# Nanobody recognition of a helix and strand surface on IroE

The nanobody examined here covers a patch of the IroE protein from Cytobacillus where a helix lies beside a β-strand, bordered by loops. This surface mixes aromatic and aliphatic side chains with charged ones. All structures and effects on binding described below are computed predictions, not laboratory measurements.

Target sequence: MMGDGKVLHGEIQQWTVHSKTKQDYVISIHMPESPPPPEGYGVLYVLDGDAYFQLIKEVIRLQAKRSAKTGVSEVIIVGIGYGAKDFHSRRVFDFTPPAESDQLPLRPDGSAWGDTGGAEQFYNFIDYELKPAINKEFPVNQENQSLFGHSLGGLFTLMTMMKNPTSYQAYFACSPSIWWNGEALMQEVPAFMERFEQRHENLDIRLFLAAGGDEKEHLLIAVRKYYEKINEMEQLSVIYKEIEGENHASIIPTVLSTGLRFLR

Starting nanobody sequence: QVQLVESGGGVVQPGRSLRLSCAASGFSIVLHVMGWYRQAPGKQRELVASIGVMKGRTNYADSVKGRFTISRDNSKNTMYLQMNSLKPEDTAVYYCAKESLTTPGVVDYWGQGTQVTVSS

The two are predicted to dock like this:
């Protein structure tokens, strides 16, 4: 039996990856057309690869050919997806910390969120399995790694940064669900700020936050509050863009060029 | 918890074939260097075949080249060793192994082993 990785010249590779006994991921990888720089390619990890990998890939492909004008560089793009089955329930589990059931509002359709609390396992899969395998297989620059996430994936992106800010050099968190579990993420901010100041001198760590101006008010309030606290840290480069007229479903294409430029 | 479970061993006549399986759990085999080792009575454990991360570059001991094929099925998280044209000197306990991602060439975990006996 052979592995399922298909290699197309200058194109997308896809791999089915089993993580822990029951979880499968569909990992999509796009290689730059240009040869690697001496230090290796940067890498952009894209959460919700089923939804966003193709869009981000095409924007980078278009803009990186004119990198001097656009500020967008060629990078290896790694989409982390599920292949369309239980996609919604699996992302909720992977992107969230443990939560008490009485701390969660119902979904808009009145249903419960289902299983939560898989975020640490998912972080460990990426940090201890996926990233090392990518670093071993491809000519990567380990000092130019970025993570993109939207909504609950944005929450996971912020959790990742706060857990270990050197996991990546840049974080793109779009409409992050900071409201999750009674804004429990906010309770971790003071300890994160203290640890970062003590242990991460002269680090080039960047955070790009975005939200639509027409997002639900509780999401906007939470993102603005988070930004205001994190922006107090001079050692962390933070940008926040709130885009008038965009909502939770429409924000990403509008903000994508700006966010990618910020990642470098 | 990492587990490696071998199966498919047995007693066969020379010239016949066997296919070993190694079902893995607790990690993603496509993301690790995996290998088959064997240990004959009174001998040291030796590498038979290995398969690399992702694209899976394969490597074989000289004594099995052209006869054995290592492969994996990523959707089942299972590695295989197809052993053709078996010889009496292939008699050994065969072990599935997972190499460390942080210390190249070092095996982190071993399976329990499965016996292969090639005899008339």
């Amino acid at each position: 039996m052979m592995g399922d990785g298909k290699v197309l010249h200058g194109e997308i590779q896809q791999w089915t990856v089993h993580s822990k006994t029951k979880q499968d991921y569909v990992i999509s990888i796009h290689m730059p057309e240009s040869p690697p720089p001496p230090e290796g390619y940067g890498v952009l990890y894209v959460l919700d690869g089923d939804a966003y990998f193709q869009l981000i890939k095409e924007v980078i492909r278009l803009q990186a050919k004119r990198s001097a004008k656009t500020g967008v560089s060629e990078v290896i793009i790694v989409g982390i997806g599920y292949g369309a089955k239980d996609f919604h329930s699996r992302r909720v589990f992977d992107f969230t910390p443990p939560a008490e059931s009485d701390q969660l509002p119902l979904r808009p359709d009145g249903s419960a969120w289902g299983d939560t609390g898989g975020a640490e396992q998912f972080y460990n899969f990426i940090d201890y399995e996926l990233k090392p395998a990518i670093n071993k297989e491809f000519p990567v620059n380990q000092e130019n790694q970025s993570l993109f996430g939207h909504s609950l994936g944005g929450l996971f992106t912020l959790m990742t940064m706060m857990k270990n800010p050197t996991s990546y050099q840049a974080y793109f968190a779009c409409s992050p669900s900071i409201w999750w579990n009674g804004e429990a993420l906010m309770q971790e901010v003071p300890a994160f700020m203290e640890r970062f100041e003590q242990r991460h001198e002269n680090l080039d760590i960047r955070l790009f936050l975005a939200a639509g101006g027409d997002e639900k008010e509780h999401l906007l309030i939470a993102v603005r509050k988070y930004y205001e606290k994190i922006n107090e840290m001079e050692q962390l480069s933070v940008i926040y863009k709130e885009i008038e007229g965009e909502n939770h479903a429409s924000i990403i294409p509008t903000v994508l060029s700006t966010g990618l430029r910020f990642l470098r | 918890q990492v587990q490696l479970v071998e199966s498919g061993g047995g007693v066969v006549q020379p010239g016949r074939s066997l296919r070993l399986s190694c079902a893995a759990s607790g990690f993603s085999i496509v993301l690790h260097v995996m290998g088959w080792y064997r240990q004959a009575p009174g001998k040291q454990r030796e590498l038979v075949a290995s398969i690399g991360v992702m694209k899976g570059r394969t490597n074989y001991a000289d004594s099995v080249k052209g006869r054995f094929t290592i492969s994996r099925d990523n959707s089942k998280n299972t590695m295989y060793l197809q052993m053709n044209s078996l010889k009496p000197e292939d008699t050994a306990v065969y072990y599935c192994a997972k190499e460390s991602l942080t210390t190249p060439g070092v095996v982190d975990y071993w399976g329990q082993g499965t016996q292969v006996t090639v005899s008339s």

Residues are numbered sequentially along each chain, not by an antibody convention. Initially, the binder's CDR1 lies against target Val17, His18 and the helix around Glu129, CDR2 meets target Trp15 and the helix near Glu137, and CDR3 reaches target Pro132. Every substitution is in the binder, and each mutant is compared with the parent, the best design up to that point.

## The CDR1 and CDR2 footprints

Once S28H is introduced in CDR1, the predicted interaction weakens. The parent's Ser28 hydrogen-bonds to the backbone of target His18 and Ser19, whereas the mutant cannot be placed reliably. An imidazole ring may be too bulky so close to the target's main chain. Serine stays.

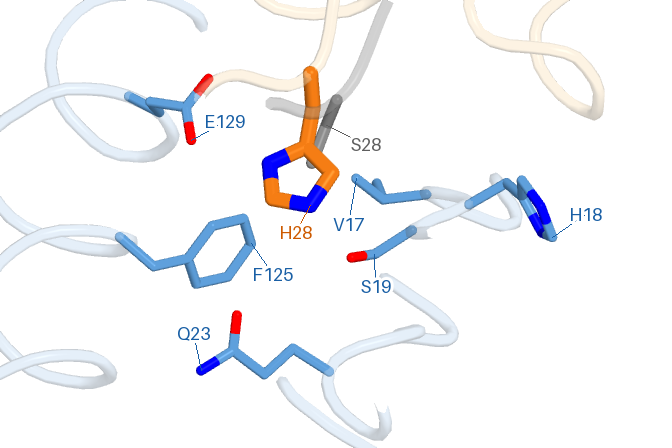
S28H is shown near target His18, Ser19 and Glu129, with the old side chain gray, the new one orange and target residues blue. Only one of the repeated predictions is pictured each time, with dashes for its possible hydrogen bonds; only those that persist from model to model count as bonds in the text.

If K55L is made in CDR2, the binder is expected to bind far better. Its Lys55 meets only target Trp15 and Glu137. Leucine keeps these, adds Gly5, Lys6, Val7 and Phe138, and hydrogen-bonds through its backbone to Gly5 and Glu137. Nearby, binder Arg57 engages target Gly5, and binder Met54 trades target Glu137 for Ala133. A nonpolar side chain probably settles among the aromatic rings more readily than a charged one. This mutant becomes the parent.

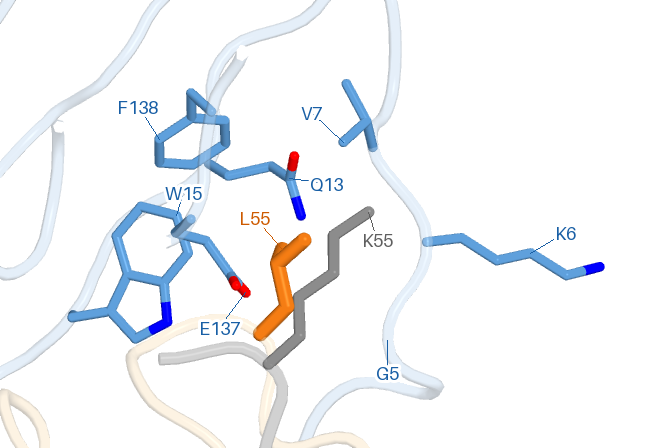
K55L is shown with target Gly5, Val7, Trp15, Glu137 and Phe138.

The M54L/R57K mutant's modelled grip is about as tight as the parent's. Binder Leu54 preserves the methionine's contacts with target Trp15, Ala133 and Ile134 and adds Glu137. Binder Lys57 rests against target Asp4, and the hydrogen bonds from positions 55 and 57 to target Gly5 disappear. These changes may be minor or may cancel, and neither substitution is kept.

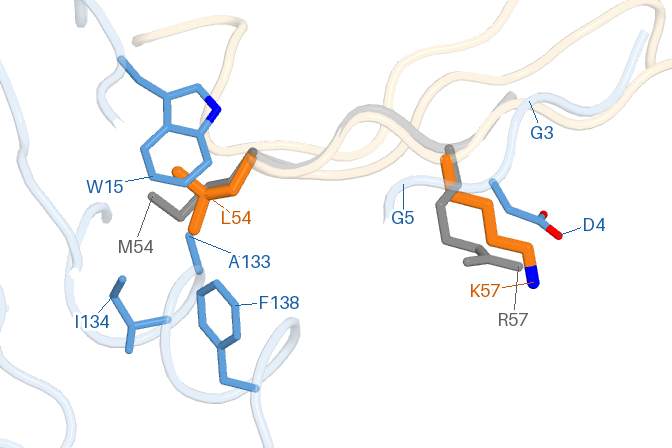
M54L/R57K is shown with target Asp4, Gly5, Trp15 and Ile134.

For S28A/H32Y, the computed consequence for complex formation is a gain. Binder Ala28 gives up the serine's hydrogen bonds and nestles against target Val17 and His18, while binder Tyr32 hydrogen-bonds to target Glu129, as the parent's histidine does. Small size may therefore matter more than polarity at position 28, although either substitution could supply the improvement. Both pass into the new parent.

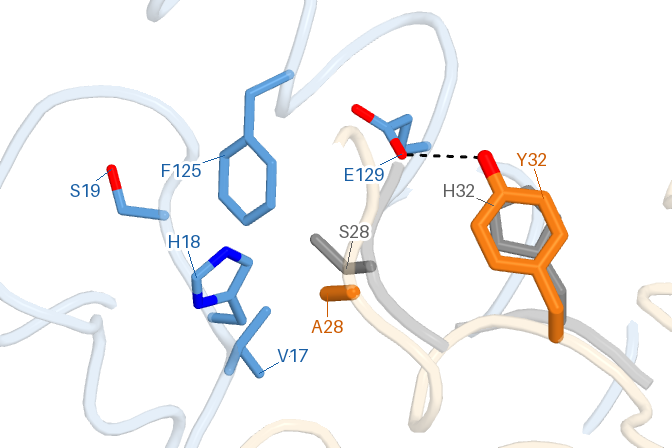
S28A/H32Y is shown with target Val17, His18 and Glu129.

The binding prediction for L55N is a loss. Of the leucine's target partners, asparagine retains only Glu137, and binder Arg57 also loses its hydrogen bond to target Gly5. Because asparagine is close to leucine in size, the result suggests that this site rewards nonpolar character, beyond mere removal of the original lysine's charge. Leucine remains.

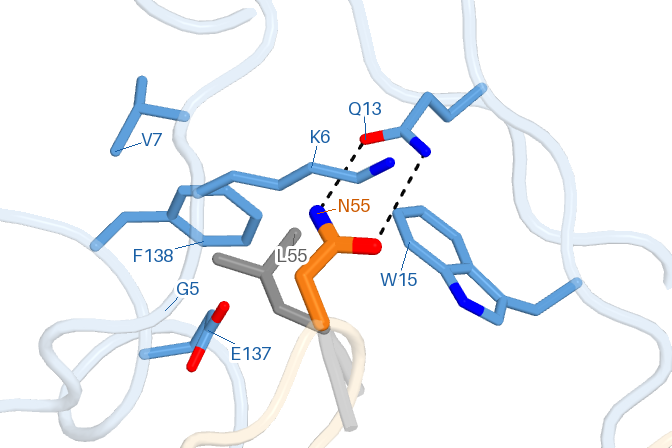
L55N is shown with target Gly5, Lys6, Val7, Glu137 and Phe138.

Once A28P/L31D/V33L is introduced, the predicted interaction weakens sharply, and no dependable binding geometry emerges. The parent's Leu31 bridges target Val17 and the helix at Glu129, Leu130 and Ala133, so aspartate would bring a negative charge into a largely nonpolar site beside a glutamate. Proline could also distort CDR1, while binder Val33 only grazes target Lys136. The effects cannot be separated, and the parent stands.

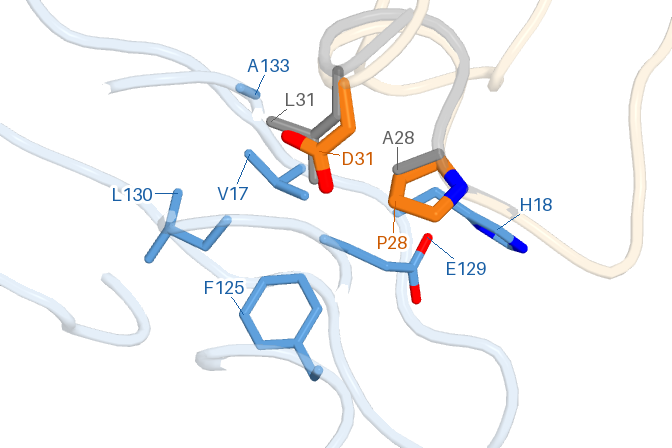
A28P and L31D, laid onto the parent's pose, are shown with target Val17, His18, Glu129 and Leu130.

If A28N/L31W/L55Y is made, the binder is expected to bind far worse. Each substitution enlarges a side chain already in contact with the target, at His18, Leu130 and Phe138 respectively, and the mutant's placement is uncertain. Crowding is plausible but cannot be assigned to one position. None is retained.

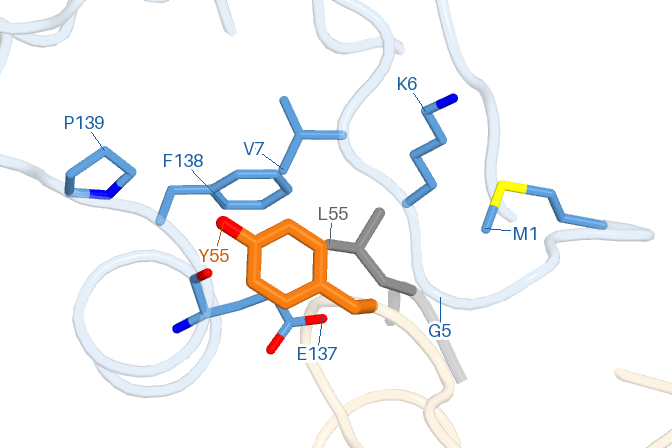
L55Y, laid onto the parent's pose, is shown with target Gly5, Val7, Glu137 and Phe138.

## The helix face and its flanks

The V53I/T102Q/V107I mutant's modelled grip is tighter than the parent's. Binder Val53 contacts only target Ala133, whereas the larger isoleucine extends along the helix to Lys136 and Glu137, presumably meeting their aliphatic portions. CDR3 positions 102 and 107 make no lasting target contact before or after. The contacts point toward position 53, but no mutant isolates V53I, and all three substitutions are carried forward.

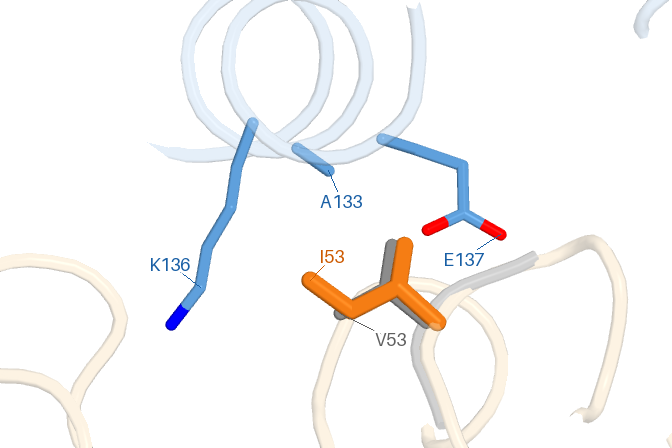
V53I is shown with target Ala133, Lys136 and Glu137.

For F27P/V30I, the computed consequence is a large loss, with no trustworthy arrangement of the complex. In the parent, Val30 sits against target Trp15 and Val17, and Phe27 only brushes target His18 and Glu129. Isoleucine may crowd the strand, or proline may disrupt the shape of CDR1. The pair is discarded.

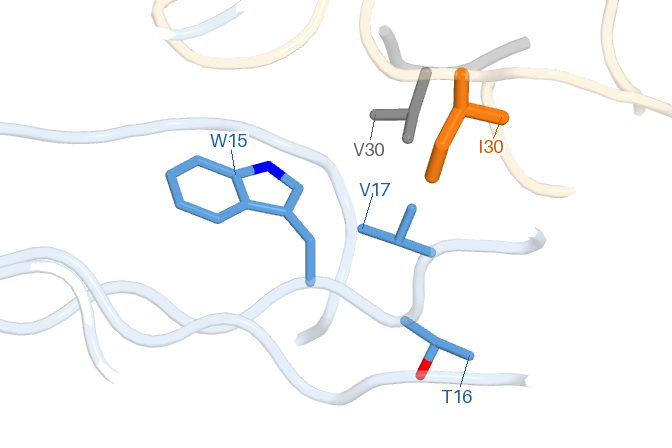
V30I is shown with target Trp15, Thr16 and Val17.

The binding prediction for L55R/G56H/R57Q is a large loss. The mutant has no well-defined position on the target, so any explanation rests on the parent. Arginine returns a charge to binder position 55, where lysine fares poorly. Histidine adds bulk where binder Gly56 skims target Gly3, Asp4 and Glu137, and glutamine replaces the arginine lying against target Gly5. Any of these could contribute, and none is kept.

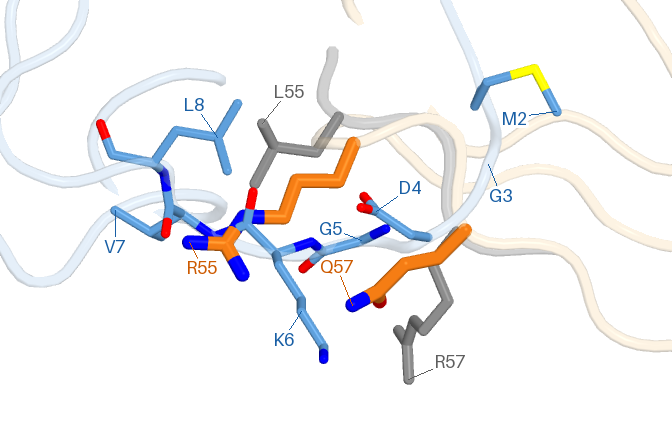
L55R and R57Q, laid onto the parent's pose, are shown with target Asp4, Gly5, Lys6 and Val7.

Once I53W is introduced, the predicted interaction weakens greatly. The parent's isoleucine fits against target Ala133, Lys136 and Glu137, but the tryptophan mutant finds no reliable fit. Hydrophobicity alone appears insufficient, probably because an indole is too large for the space beside the helix.

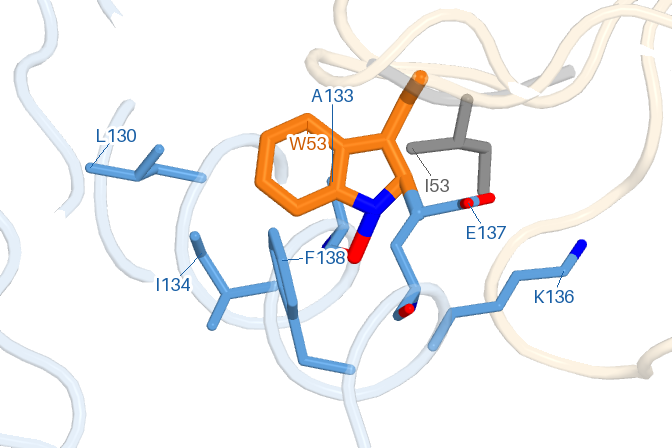
I53W is shown with target Ala133, Ile134, Lys136 and Glu137.

If I53P is made, the binder is expected to bind worse. Proline still meets target Lys136 and Glu137 but loses Ala133, and the backbone hydrogen bond from binder Leu55 to target Glu137 breaks. New contacts from binder Tyr32, Met54 and Arg57 do not make up the difference. The ring may both shorten the side chain's reach and constrain CDR2.

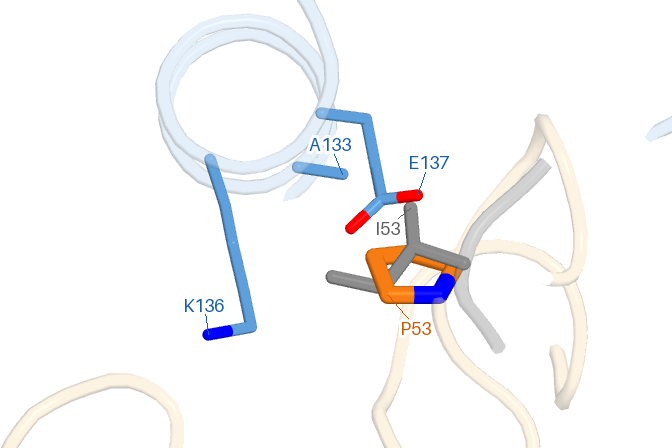
I53P is shown with target Ala133, Lys136 and Glu137.

The I53H/R57H/S100D mutant's modelled grip is looser than the parent's. Binder His53 gains a hydrogen bond to target Glu137 but leaves Ala133, and binder Leu55 again loses its backbone bond to that glutamate. Binder His57 still meets target Gly5, while binder Asp100 makes no persistent contact. The resemblance to I53P suggests a cost at position 53, without excluding the other substitutions.

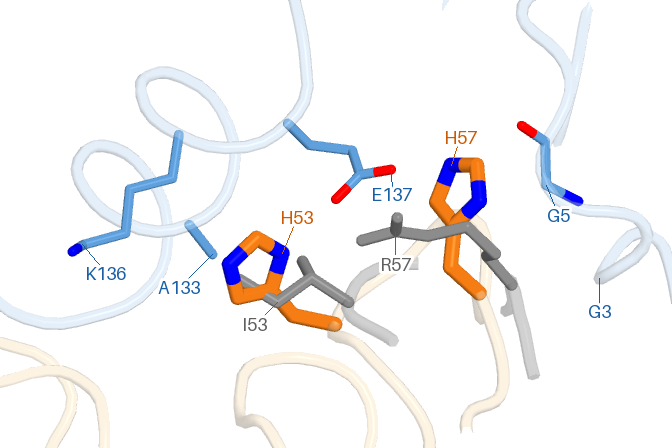
I53H and R57H are shown with target Gly5, Ala133, Lys136 and Glu137.

For I53K, the computed consequence for complex formation is a large loss. Although lysine could in principle pair with target Glu137, it makes only glancing contact with that residue and Lys136, and none with Ala133. Binder Met54 gains a backbone hydrogen bond to target Glu137 but separates from Ile134. Lost nonpolar contact, perhaps with repulsion from target Lys136, is a likely cause. The Ile53 parent is retained over each of these replacements.

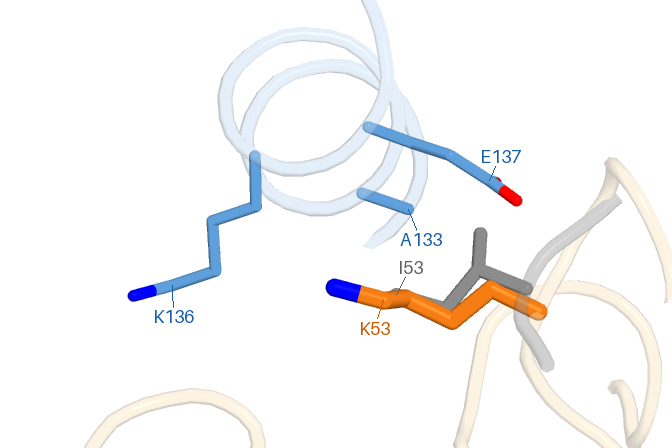
I53K is shown with target Ala133, Lys136 and Glu137.

## Neighbouring positions in CDR3 and CDR1

The binding prediction for S100L is essentially no change. Binder Ser100 scarcely reaches target Lys136, and leucine establishes no stable contact, so the added nonpolar surface apparently finds no partner. Serine is kept.

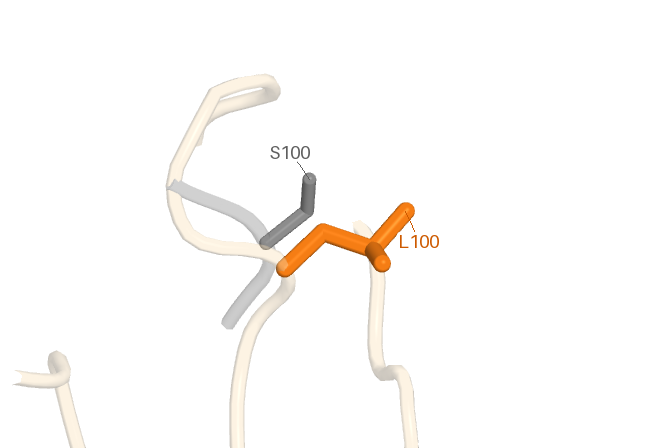
S100L is shown with no target residue close enough to be drawn.

Once I29V is introduced, the predicted interaction persists about as before. Neither side chain consistently touches the target, and the shortening presumably leaves the neighbouring CDR1 residues in place. The parent is unchanged.

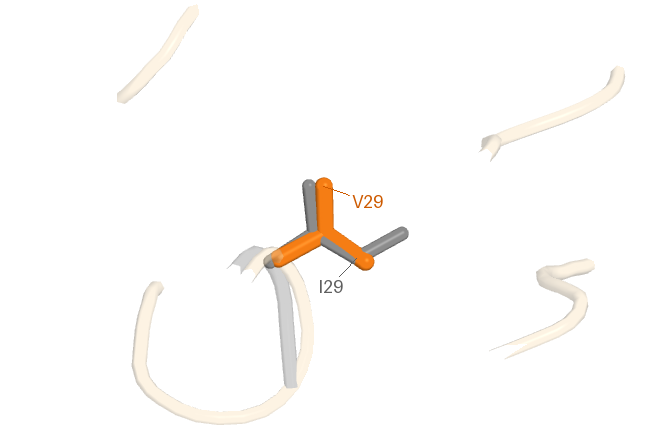
I29V is shown with no target residue near enough to appear.

## The interface as a whole

The best design carries S28A/H32Y/V53I/K55L/T102Q/V107I. It is predicted to bind far better than the starting nanobody, and its interface is modelled with confidence.

Final nanobody sequence: QVQLVESGGGVVQPGRSLRLSCAASGFAIVLYVMGWYRQAPGKQRELVASIGIMLGRTNYADSVKGRFTISRDNSKNTMYLQMNSLKPEDTAVYYCAKESLQTPGVIDYWGQGTQVTVSS

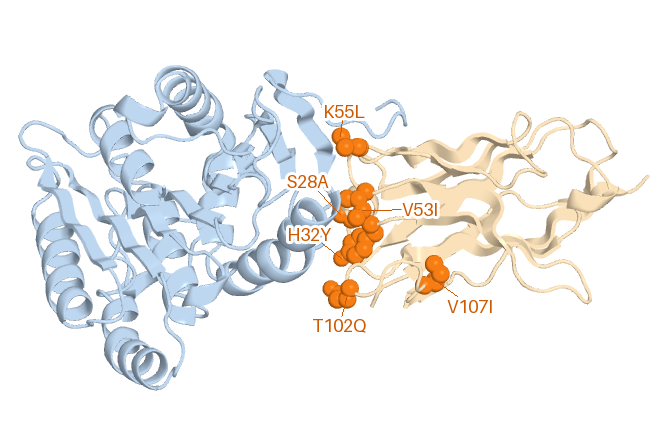
The whole final complex is shown with the target pale blue, the binder pale orange and side chains that differ from the start as orange spheres.

The predictions favor medium-sized nonpolar side chains in CDR2. The clearest case is binder Leu55, which spans target Trp15, Phe138 and the N-terminal loop, where lysine and asparagine do worse. At binder position 53, isoleucine suits the helix at target Ala133, Lys136 and Glu137, while tryptophan, proline and lysine are each disfavored. Methionine at position 54, or possibly leucine, covers target Trp15 and Ile134.

In CDR1, where the evidence comes mostly from combined substitutions, the favored arrangement is a small residue at 28, valine at 30 against the strand, leucine at 31 between strand and helix, and a hydrogen-bond donor such as tyrosine at 32 for target Glu129. CDR3 contributes Leu101 against target Pro132 and Ala133, a contact left untested. Overall, the predictions favor closely fitting aliphatic residues and argue against adding charge, bulky rings or proline where the binder lies against the helix and strand.